# Reading a nanobody interface on a TfoX N-terminal domain

The surface at stake here has two neighboring parts. One is the end of a helix that runs into a proline-rich loop. The other is a second helix, with acidic residues toward its start and small residues further along. The binder, a 117-residue nanobody, lies across both. The target is a TfoX N-terminal domain-containing protein from Actinomycetes.

Everything below, structures and binding outcomes alike, is computed from models of the two proteins together; nothing was measured.

Target sequence: MAYDEQLAARVRELVPPGTAETRMFGGLAFMVNTHMALSLSGDGLLVRVDDPEAAAARGAEEMRMGERVMTGFMRVPAAALATDDALAGWVGPAVAEAQATPPKVRKTPKTPRRPKGSDKNG

Starting nanobody sequence: QVQLQESGGGLVQAGGSLRLSCKASGITVRSYNMTWYRQAPGKERELVALIYSRGITFTVDSVKGRFTISRDNVQNTVYLEMNNLKPEDTAVYYCNAGLSSENVEYWGQGTQVTVSS

Predicted starting complex, target first:
């Protein structure tokens, strides 16, 4: 089971620097703020959405895991990702939604995380 | 050396407007994905708006229709036009320049925006 390496490269140009990549479900997941923002799914994407009905109106499809619908995610077929503009239109909102979701914590955090890069800017 | 310098923050009454600027040196803003983030006291930093190197823009739903990101490639500056400001927009606003394929990221120092009732 492989994911589309060219699509992965295109997505990498659009996600924030330092976005973690994780092999999941036979594909490649992009993790933002400890949450999956999107993953490569066949020749398309599985994207985090806030409003499934709005996403469906834009051409996204229900994603099922066996008999159940996968909550919070929609599948975007390859045909809808042909241009960089179209791809950006799906990646940007997915990243923002993952960032808006409270991060997973193992225990009560002892210190807030500092933004990447602010330490280097002095 | 790369620097991102935010300006234009301040105190404004609800319903008012501000324009934030992020002037870059050491990089060309056109070549980067440029993002405005904000962080309110006690909250996690959140993405507000971004402009991809190719010019496509995205603005989060909570500020859509009120905030507009743009850039001036001649002045090497990215802007955030903020209209119809609300108290919940109160935060430190940060400029970010990112080039994910090179794992390169730069942050500004931030500018305070305070919206009074």
């Amino acid at each position: 089971m492989a994911y589309d390496e060219q699509l992965a490269a295109r997505v990498r140009e659009l996600v924030p620097p330092g976005t973690a990549e994780t092999r999941m479900f036979g594909g490649l997941a992009f993790m933002v703020n400890t949450h999956m923002a999107l993953s490569l799914s066949g020749d398309g994407l599985l994207v985090r959405v806030d409003d499934p009905e709005a996403a469906a109106a834009r051409g996204a499809e229900e994603m099922r895991m066996g008999e159940r619908v996968m909550t919070g995610f929609m599948r975007v077929p390859a045909a809808a990702l042909a241009t960089d503009d179209a791809l950006a239109g799906w990646v940007g909102p997915a990243v923002a939604e993952a960032q808006a979701t409270p991060p997973k914590v193992r225990k009560t955090p002892k210190t807030p995380r500092r933004p990447k890069g602010s330490d280097k800017n002095g | 050396q790369v620097q991102l310098q935010e300006s234009g923050g301040g105190l404004v009454q609800a319903g008012g407007s501000l324009r934030l600027s992020c002037k870059a040196s050491g990089i060309t803003v056109r070549s980067y994905n440029m993002t405005w983030y904000r962080q309110a006291p006690g909250k996690e930093r959140e993405l507000v708006a971004l402009i991809y190197s190719r010019g496509i823009t995205f603005t989060v739903d909570s500020v859509k229709g009120r905030f507009t990101i743009s850039r001036d490639n001649v002045q090497n500056t990215v802007y955030l036009e903020m209209n119809n400001l609300k108290p919940e927009d109160t935060a430190v606003y940060y400029c970010n320049a990112g080039l994910s394929s090179e794992n390169v990221e730069y942050w500004g120092q931030g500018t305070q925006v305070t919206v009074s009732s």

Residues are numbered sequentially along each chain, not by an antibody scheme. On the target, the first helix ends around R12, E13 and L14, and the loop continues through V15, P16, P17 and T19. The second helix supplies D84, D85, A88, G92, P93 and A96.

In the starting model, the binder's CDR2 covers the second helix: Y52 rests on L14 and A88, R54 forms a salt bridge with D84, I56 touches D85, and F58 sits against G92, P93 and A96. CDR3 faces the loop, where S100 hydrogen-bonds to the backbone of V15 and P16. From CDR1, N33 hydrogen-bonds to the backbone of E13.

## Three loops meeting the first helix

How does combining N33W, Y52M and S100L, one swap in each CDR, change binding to the target? It is predicted to weaken it, so the starting design remains the best design so far. N33 and S100 both begin with hydrogen bonds to the target's backbone, and Y52 with an aromatic contact on L14 and A88. The model finds no trustworthy placement for the replacements. Tryptophan and leucine cannot replace the side-chain hydrogen bonds to E13, V15 and P16, which may contribute, but the three swaps cannot be separated.

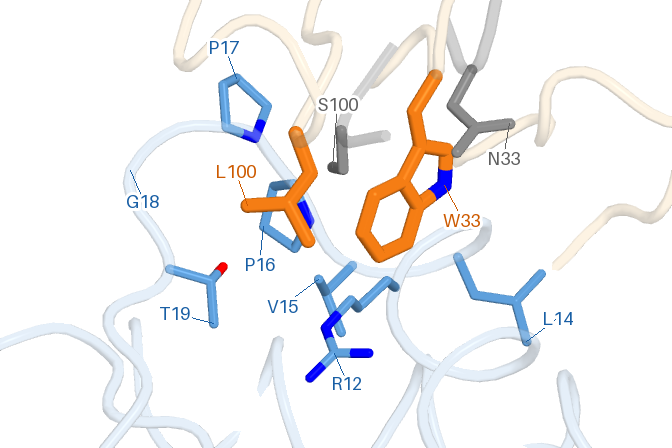
N33W and S100L in close-up, with the old side chains gray, the new ones orange and target residues including R12, L14, V15 and P16 blue. Here and below, any dashes link polar atoms that lie close in one sampled model; the text follows the consensus of the predictions, so the two can differ.

Does the variant with G98W, S100Y and E105N, all in CDR3, lose affinity for the target? No, it is predicted to gain a great deal, and it becomes the best design so far. G98 hardly met P17; W98 now covers L14, V15, P16 and P17. Y100 gives up the serine's bonds to V15 and P16 but lies against R12, V15, P16 and T19, and hydrogen-bonds to E21 and the backbone of T19. N105 stays on P17, as E105 did. The likely gain is aromatic surface over the loop, though the trio was tested only together.

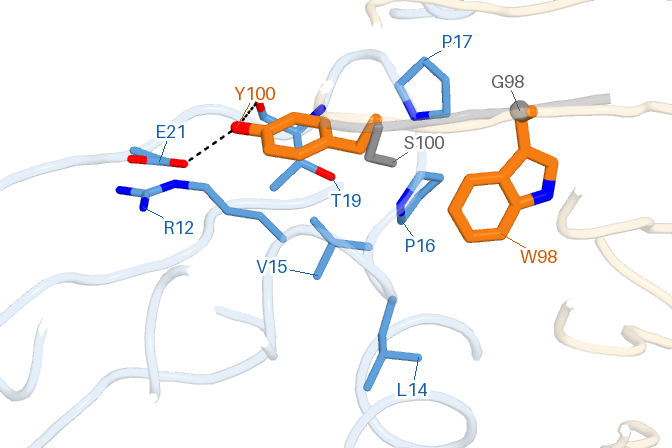
G98W and S100Y beside the target's L14, V15, P16, P17, T19 and E21.

## Position 52 and the middle of CDR3

Does pairing Y52I in CDR2 with N103P in CDR3 reduce the binder's affinity for the target? Yes, the predicted loss is large, and the best design so far stands. Before the change, Y52 rests on L14 and A88 and hydrogen-bonds to the backbone of L14, while N103 has no lasting contact. Neither new residue can be placed with confidence. Isoleucine is greasy but has no aromatic ring, which may matter here; the proline could also share the blame.

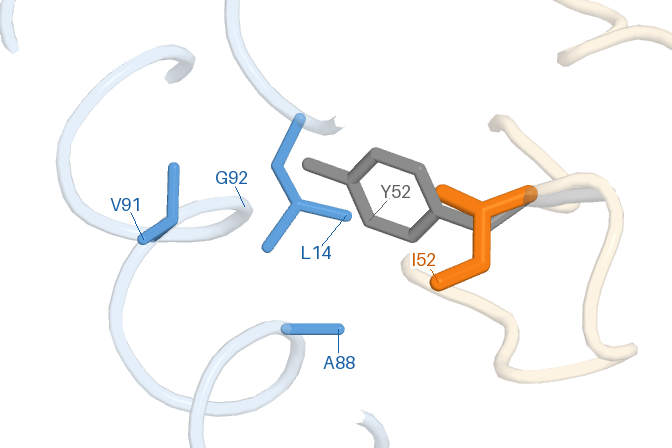
Y52I laid onto the earlier design's pose, near the target's L14, A88, V91 and G92.

How does S101P, a single swap in CDR3, change binding to the target? It is predicted to erode it severely, and the swap is not kept. S101 only grazes R12 and E13, and P101 has no stable contact at all. The more visible change is next door, where Y100 loses its hydrogen bond to the backbone of T19. Proline restricts the backbone, so it may disturb how the loop presents its neighbors.

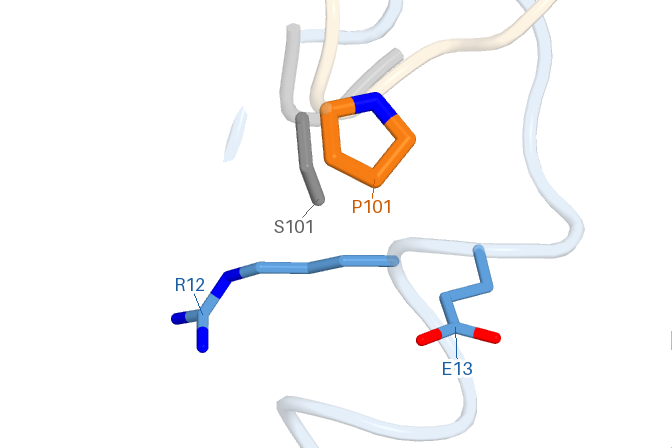
S101P beside the target's R12 and E13.

Does the Y52R variant lose affinity for the target? Yes, much of it is predicted to go, and Y52 stays in the best design so far. The tyrosine's contacts with L14 and A88 give way to an arginine whose position the model leaves uncertain. Acidic D84 and D85 are nearby, yet a positive charge brings no predicted benefit. The probable reason is that a flexible, charged chain is a poor substitute for an aromatic ring against L14 and A88.

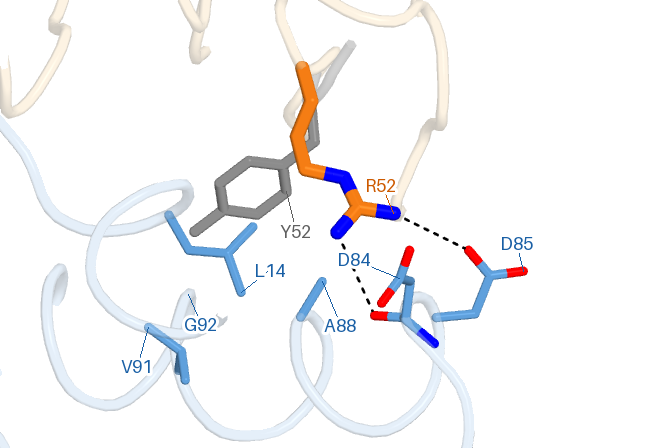
Y52R with the target's L14, D84, D85, A88, V91 and G92.

Does joining Y100N to S101D in CDR3 reduce the binder's affinity for the target? Yes, sharply, according to the prediction, and neither swap is carried forward. N100 hydrogen-bonds to the backbone of R12 and V15 but loses the tyrosine's broad contact and its bond to E21. D101 sits close to E13, another acid. The whole pose also shifts, and framework residue Y37 loses its hydrogen bond to Q99. Lost aromatic surface and repulsion between like charges are both plausible causes, and this pair cannot tell them apart.

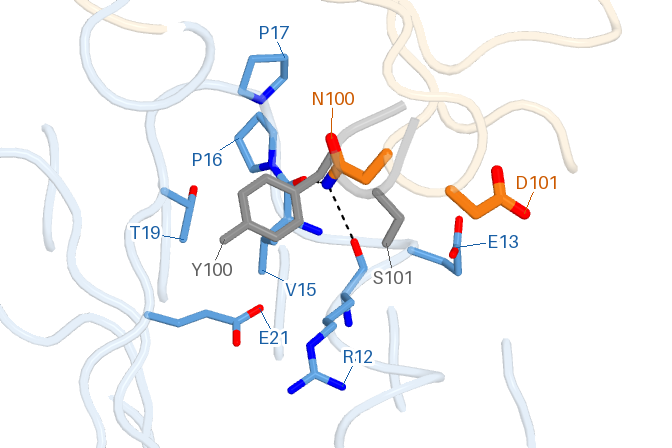
Y100N and S101D near the target's R12, E13, V15, T19 and E21.

How does Y52P change binding to the target? The predicted effect is a heavy loss, leaving the best design so far unchanged. Once again the starting point is a tyrosine lying on L14 and A88, and the modeled position of its replacement is unreliable. Proline is compact, rigid and not aromatic, so it probably cannot cover the same surface.

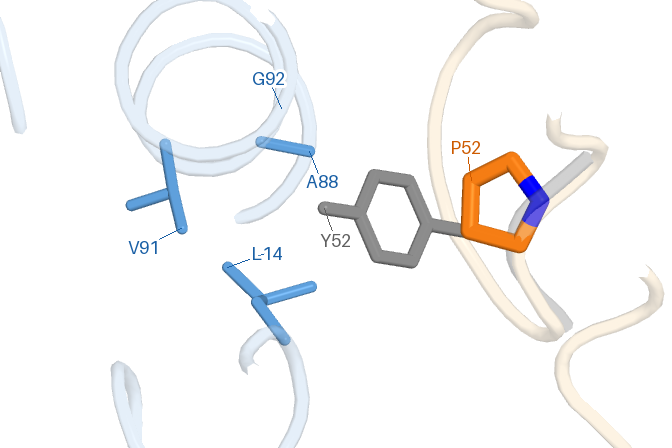
Y52P laid onto the earlier design's pose, with the target's L14, A88, V91 and G92.

## From the far end of CDR2 to the proline loop

Does the variant carrying F58Y in CDR2 and W98G in CDR3 lose affinity for the target? Yes, a large loss is predicted, and both original residues stay. Y58 keeps the contacts F58 had with G92, P93 and A96. G98, by contrast, retains only a faint touch on P17 where W98 had covered L14, V15, P16 and P17. The pose moves, and hydrogen bonds from Y37 to Q99 and from Y100 to T19 disappear. Losing the big tryptophan looks the likelier cause, but F58Y was not tested alone.

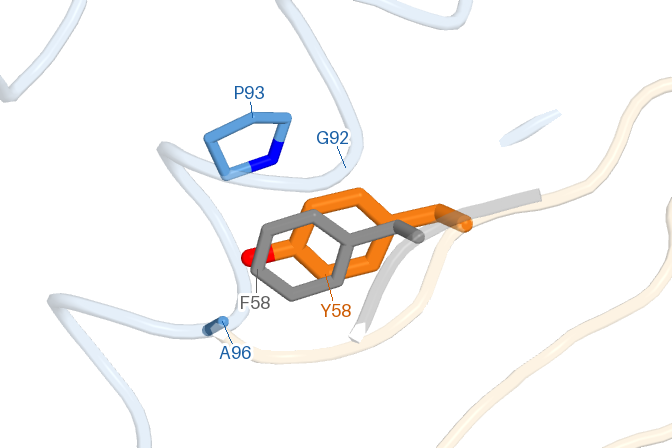
F58Y beside the target's G92, P93 and A96.

Does Y52S reduce the binder's affinity for the target? Yes, by a wide margin in the prediction, so the best design so far keeps its tyrosine. Serine can hydrogen-bond, but it is far too small to fill the tyrosine's place over L14 and A88, and the model gives it no dependable position. The missing bulk and aromatic ring are the probable problem.

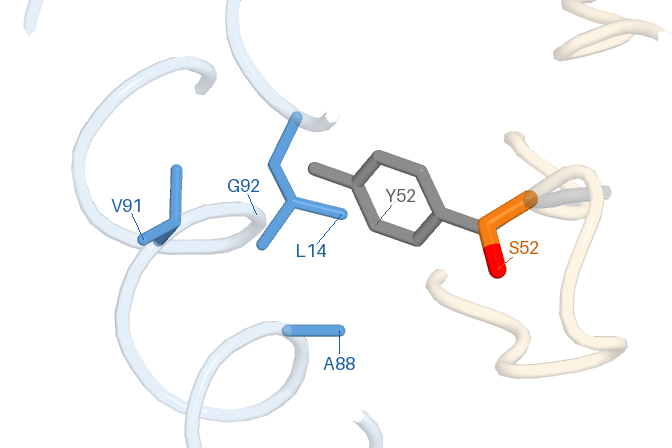
Y52S laid onto the earlier design's pose, near the target's L14, A88, V91 and G92.

How does the set of Y52E and F58I in CDR2 with N105A in CDR3 change binding to the target? It is expected to cut it drastically, and none of the three is adopted. The old residues touch L14 and A88, then G92, P93 and A96, then P17. The new ones have no reliable modeled positions. Two aromatic rings vanish at once, which may explain much of the drop, though the share of each swap is unknown.

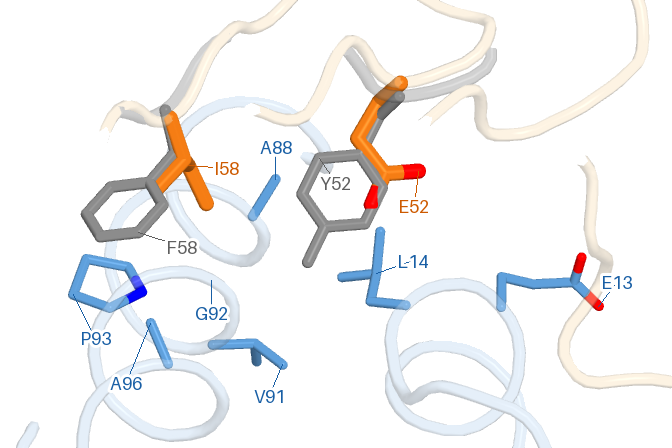
Y52E and F58I laid onto the earlier design's pose, with the target's L14, A88, G92, P93 and A96.

## The acidic start of the second helix

Does the variant pairing R54F in CDR2 with S101V in CDR3 lose affinity for the target? No, it is predicted to gain some, and it becomes the best design so far. R54 had a salt bridge with D84. F54 gives that up but rests on L14, D84 and A88, while V101 now lies against R12, which S101 only grazed. Added nonpolar contact may outweigh the lost charge pair, although the pair of swaps does not show which one helps.

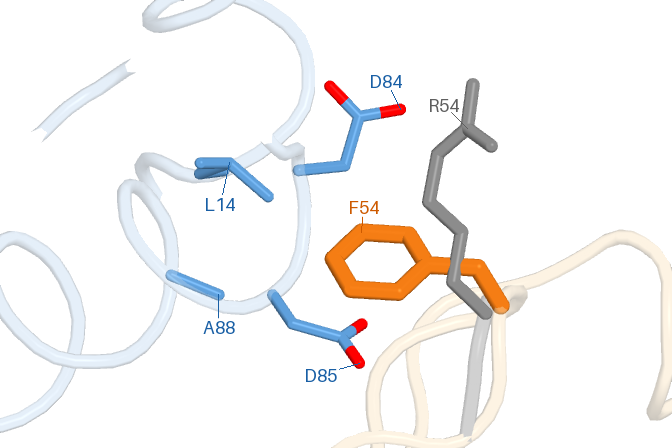
R54F with the target's L14, D84, D85 and A88.

Does I56H, a lone swap in CDR2, reduce the binder's affinity for the target? No, the prediction is a further gain, and this variant becomes the best design so far. I56 touched D85 without a hydrogen bond. H56 forms one with D85 and also reaches A88, while neighboring F54 trades its contact with A88 for one with D85. A polar ring that can hydrogen-bond probably suits an acidic residue better than a plain hydrocarbon chain does.

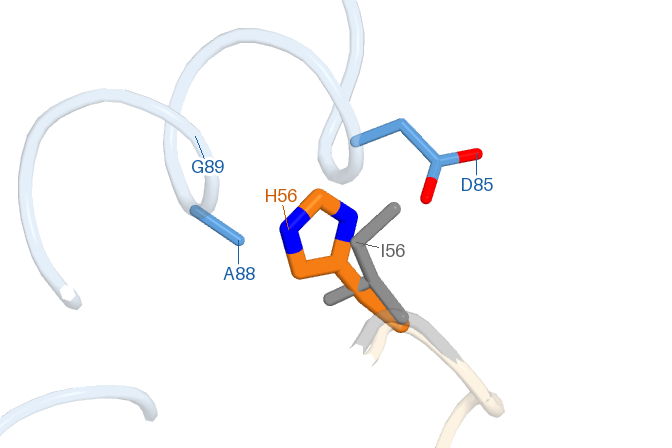
I56H beside the target's D85, A88 and G89.

## CDR2 and CDR3 around L14

How does Y52F change binding to the target? It leaves predicted binding about as it was, so the best design so far keeps Y52. The phenylalanine lacks the hydroxyl and the hydrogen bond to L14's backbone, yet it stays against L14 and A88, and F54 regains contact with A88. This suggests that the aromatic ring matters more here than the hydroxyl.

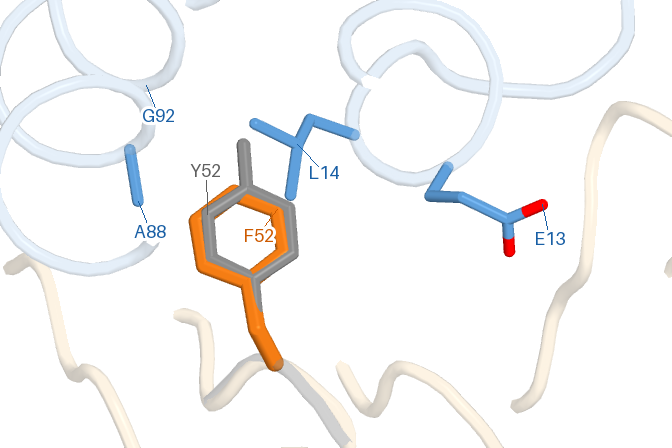
Y52F, with the old binder laid onto the new pose, near the target's E13, L14, A88 and G92.

Does the Y52N variant lose affinity for the target? Yes, a large part of it by prediction, and Y52 remains in place. Asparagine is polar and can hydrogen-bond, but it has no ring to lay on L14 and A88, and its modeled position is not trustworthy. That missing ring is the likely cause.

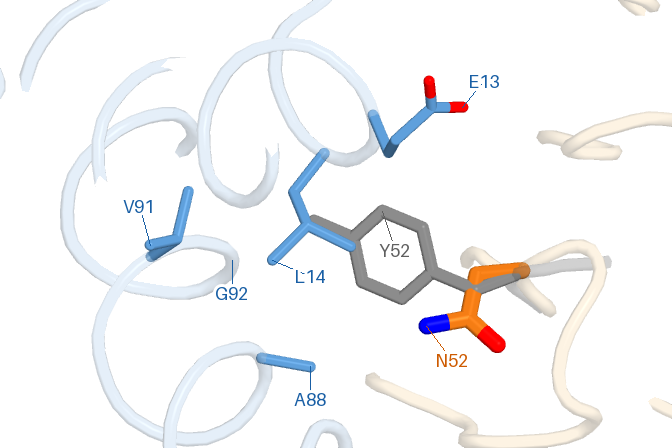
Y52N laid onto the earlier design's pose, with the target's E13, L14, A88, V91 and G92.

Does putting F54N in CDR2 together with W98L in CDR3 reduce the binder's affinity for the target? Yes, greatly, the model predicts, and the best design so far is unchanged. F54 had rested on L14, D84 and D85, and W98 on L14 and the loop through P17. Both replacements are smaller and neither is aromatic, a probable handicap around L14, but the blame cannot be divided between them.

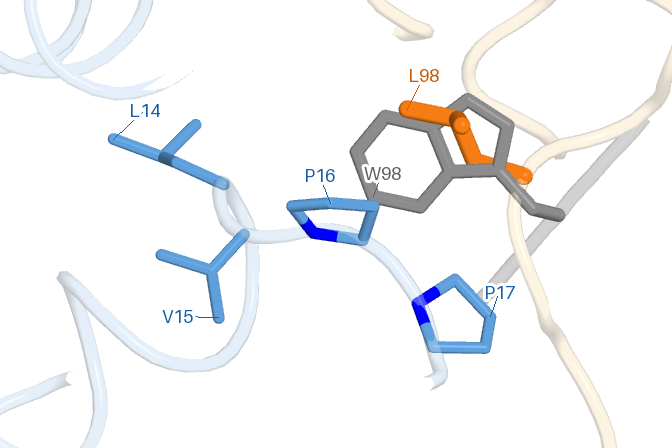
W98L laid onto the earlier design's pose, beside the target's L14, V15, P16 and P17.

How does the trio of H56Y and F58N in CDR2 with Y100M in CDR3 change binding to the target? It is predicted to undermine it badly, and the trio is dropped. Y56 loses D85 and moves onto A88 and G89, N58 no longer reaches A96, and M100 touches only P17. Scattered new contacts, such as L47 on Q99, do not make up for this. Losing the hydrogen bonds to D85, T19 and E21 may be part of the reason, but the swaps are not isolated.

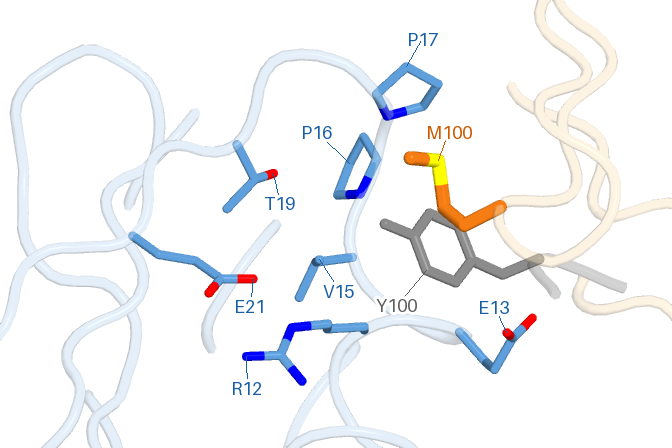
Y100M near the target's R12, V15, P16, P17, T19 and E21.

## The assembled interface

The overall best is the design that gained H56. Relative to the start it carries R54F, I56H, G98W, S100Y, S101V and E105N, and its predicted binding is far stronger.

Final nanobody sequence: QVQLQESGGGLVQAGGSLRLSCKASGITVRSYNMTWYRQAPGKERELVALIYSFGHTFTVDSVKGRFTISRDNVQNTVYLEMNNLKPEDTAVYYCNAWLYVENVNYWGQGTQVTVSS

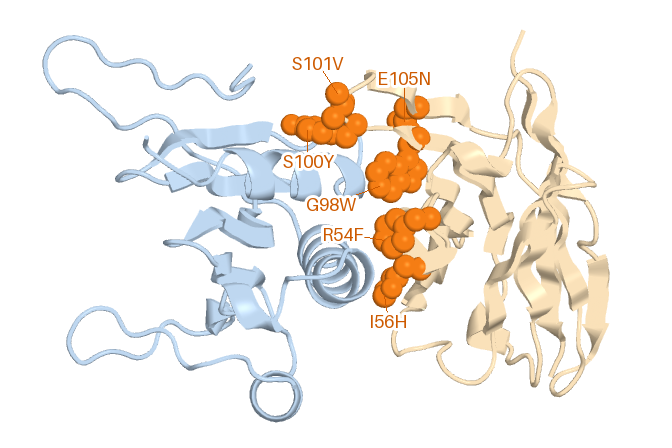
The whole final complex, with the target pale blue, the binder pale orange and the side chains that differ from the start shown as orange spheres.

## What this target wants from a binder

The predictions favor an aromatic residue at binder position 52, against the target's L14 and A88. This is the firmest lesson: phenylalanine does about as well as tyrosine, while arginine, proline, serine and asparagine each fail badly alone. Methionine, isoleucine and glutamate appear only in losing combinations.

Over the V15 to P17 loop, they favor tryptophan at 98 and tyrosine at 100, the latter also bonding to T19 and E21. These arrived together, and the swaps that later removed them came with others, so their separate worth is unsettled. Phenylalanine at 58 is likewise best kept against G92, P93 and A96, with the same caution.

Near D84 and D85, histidine at 56 has support from a single swap. Phenylalanine at 54 and valine at 101 improved the design only as a pair. At 101, proline is best avoided, and an acid beside E13 looks unpromising. N33, bonded to E13's backbone, is worth keeping, though its only replacement was tested in company. The binder's D61 still sits near the target's D50, a pairing of like charges that no variant explored.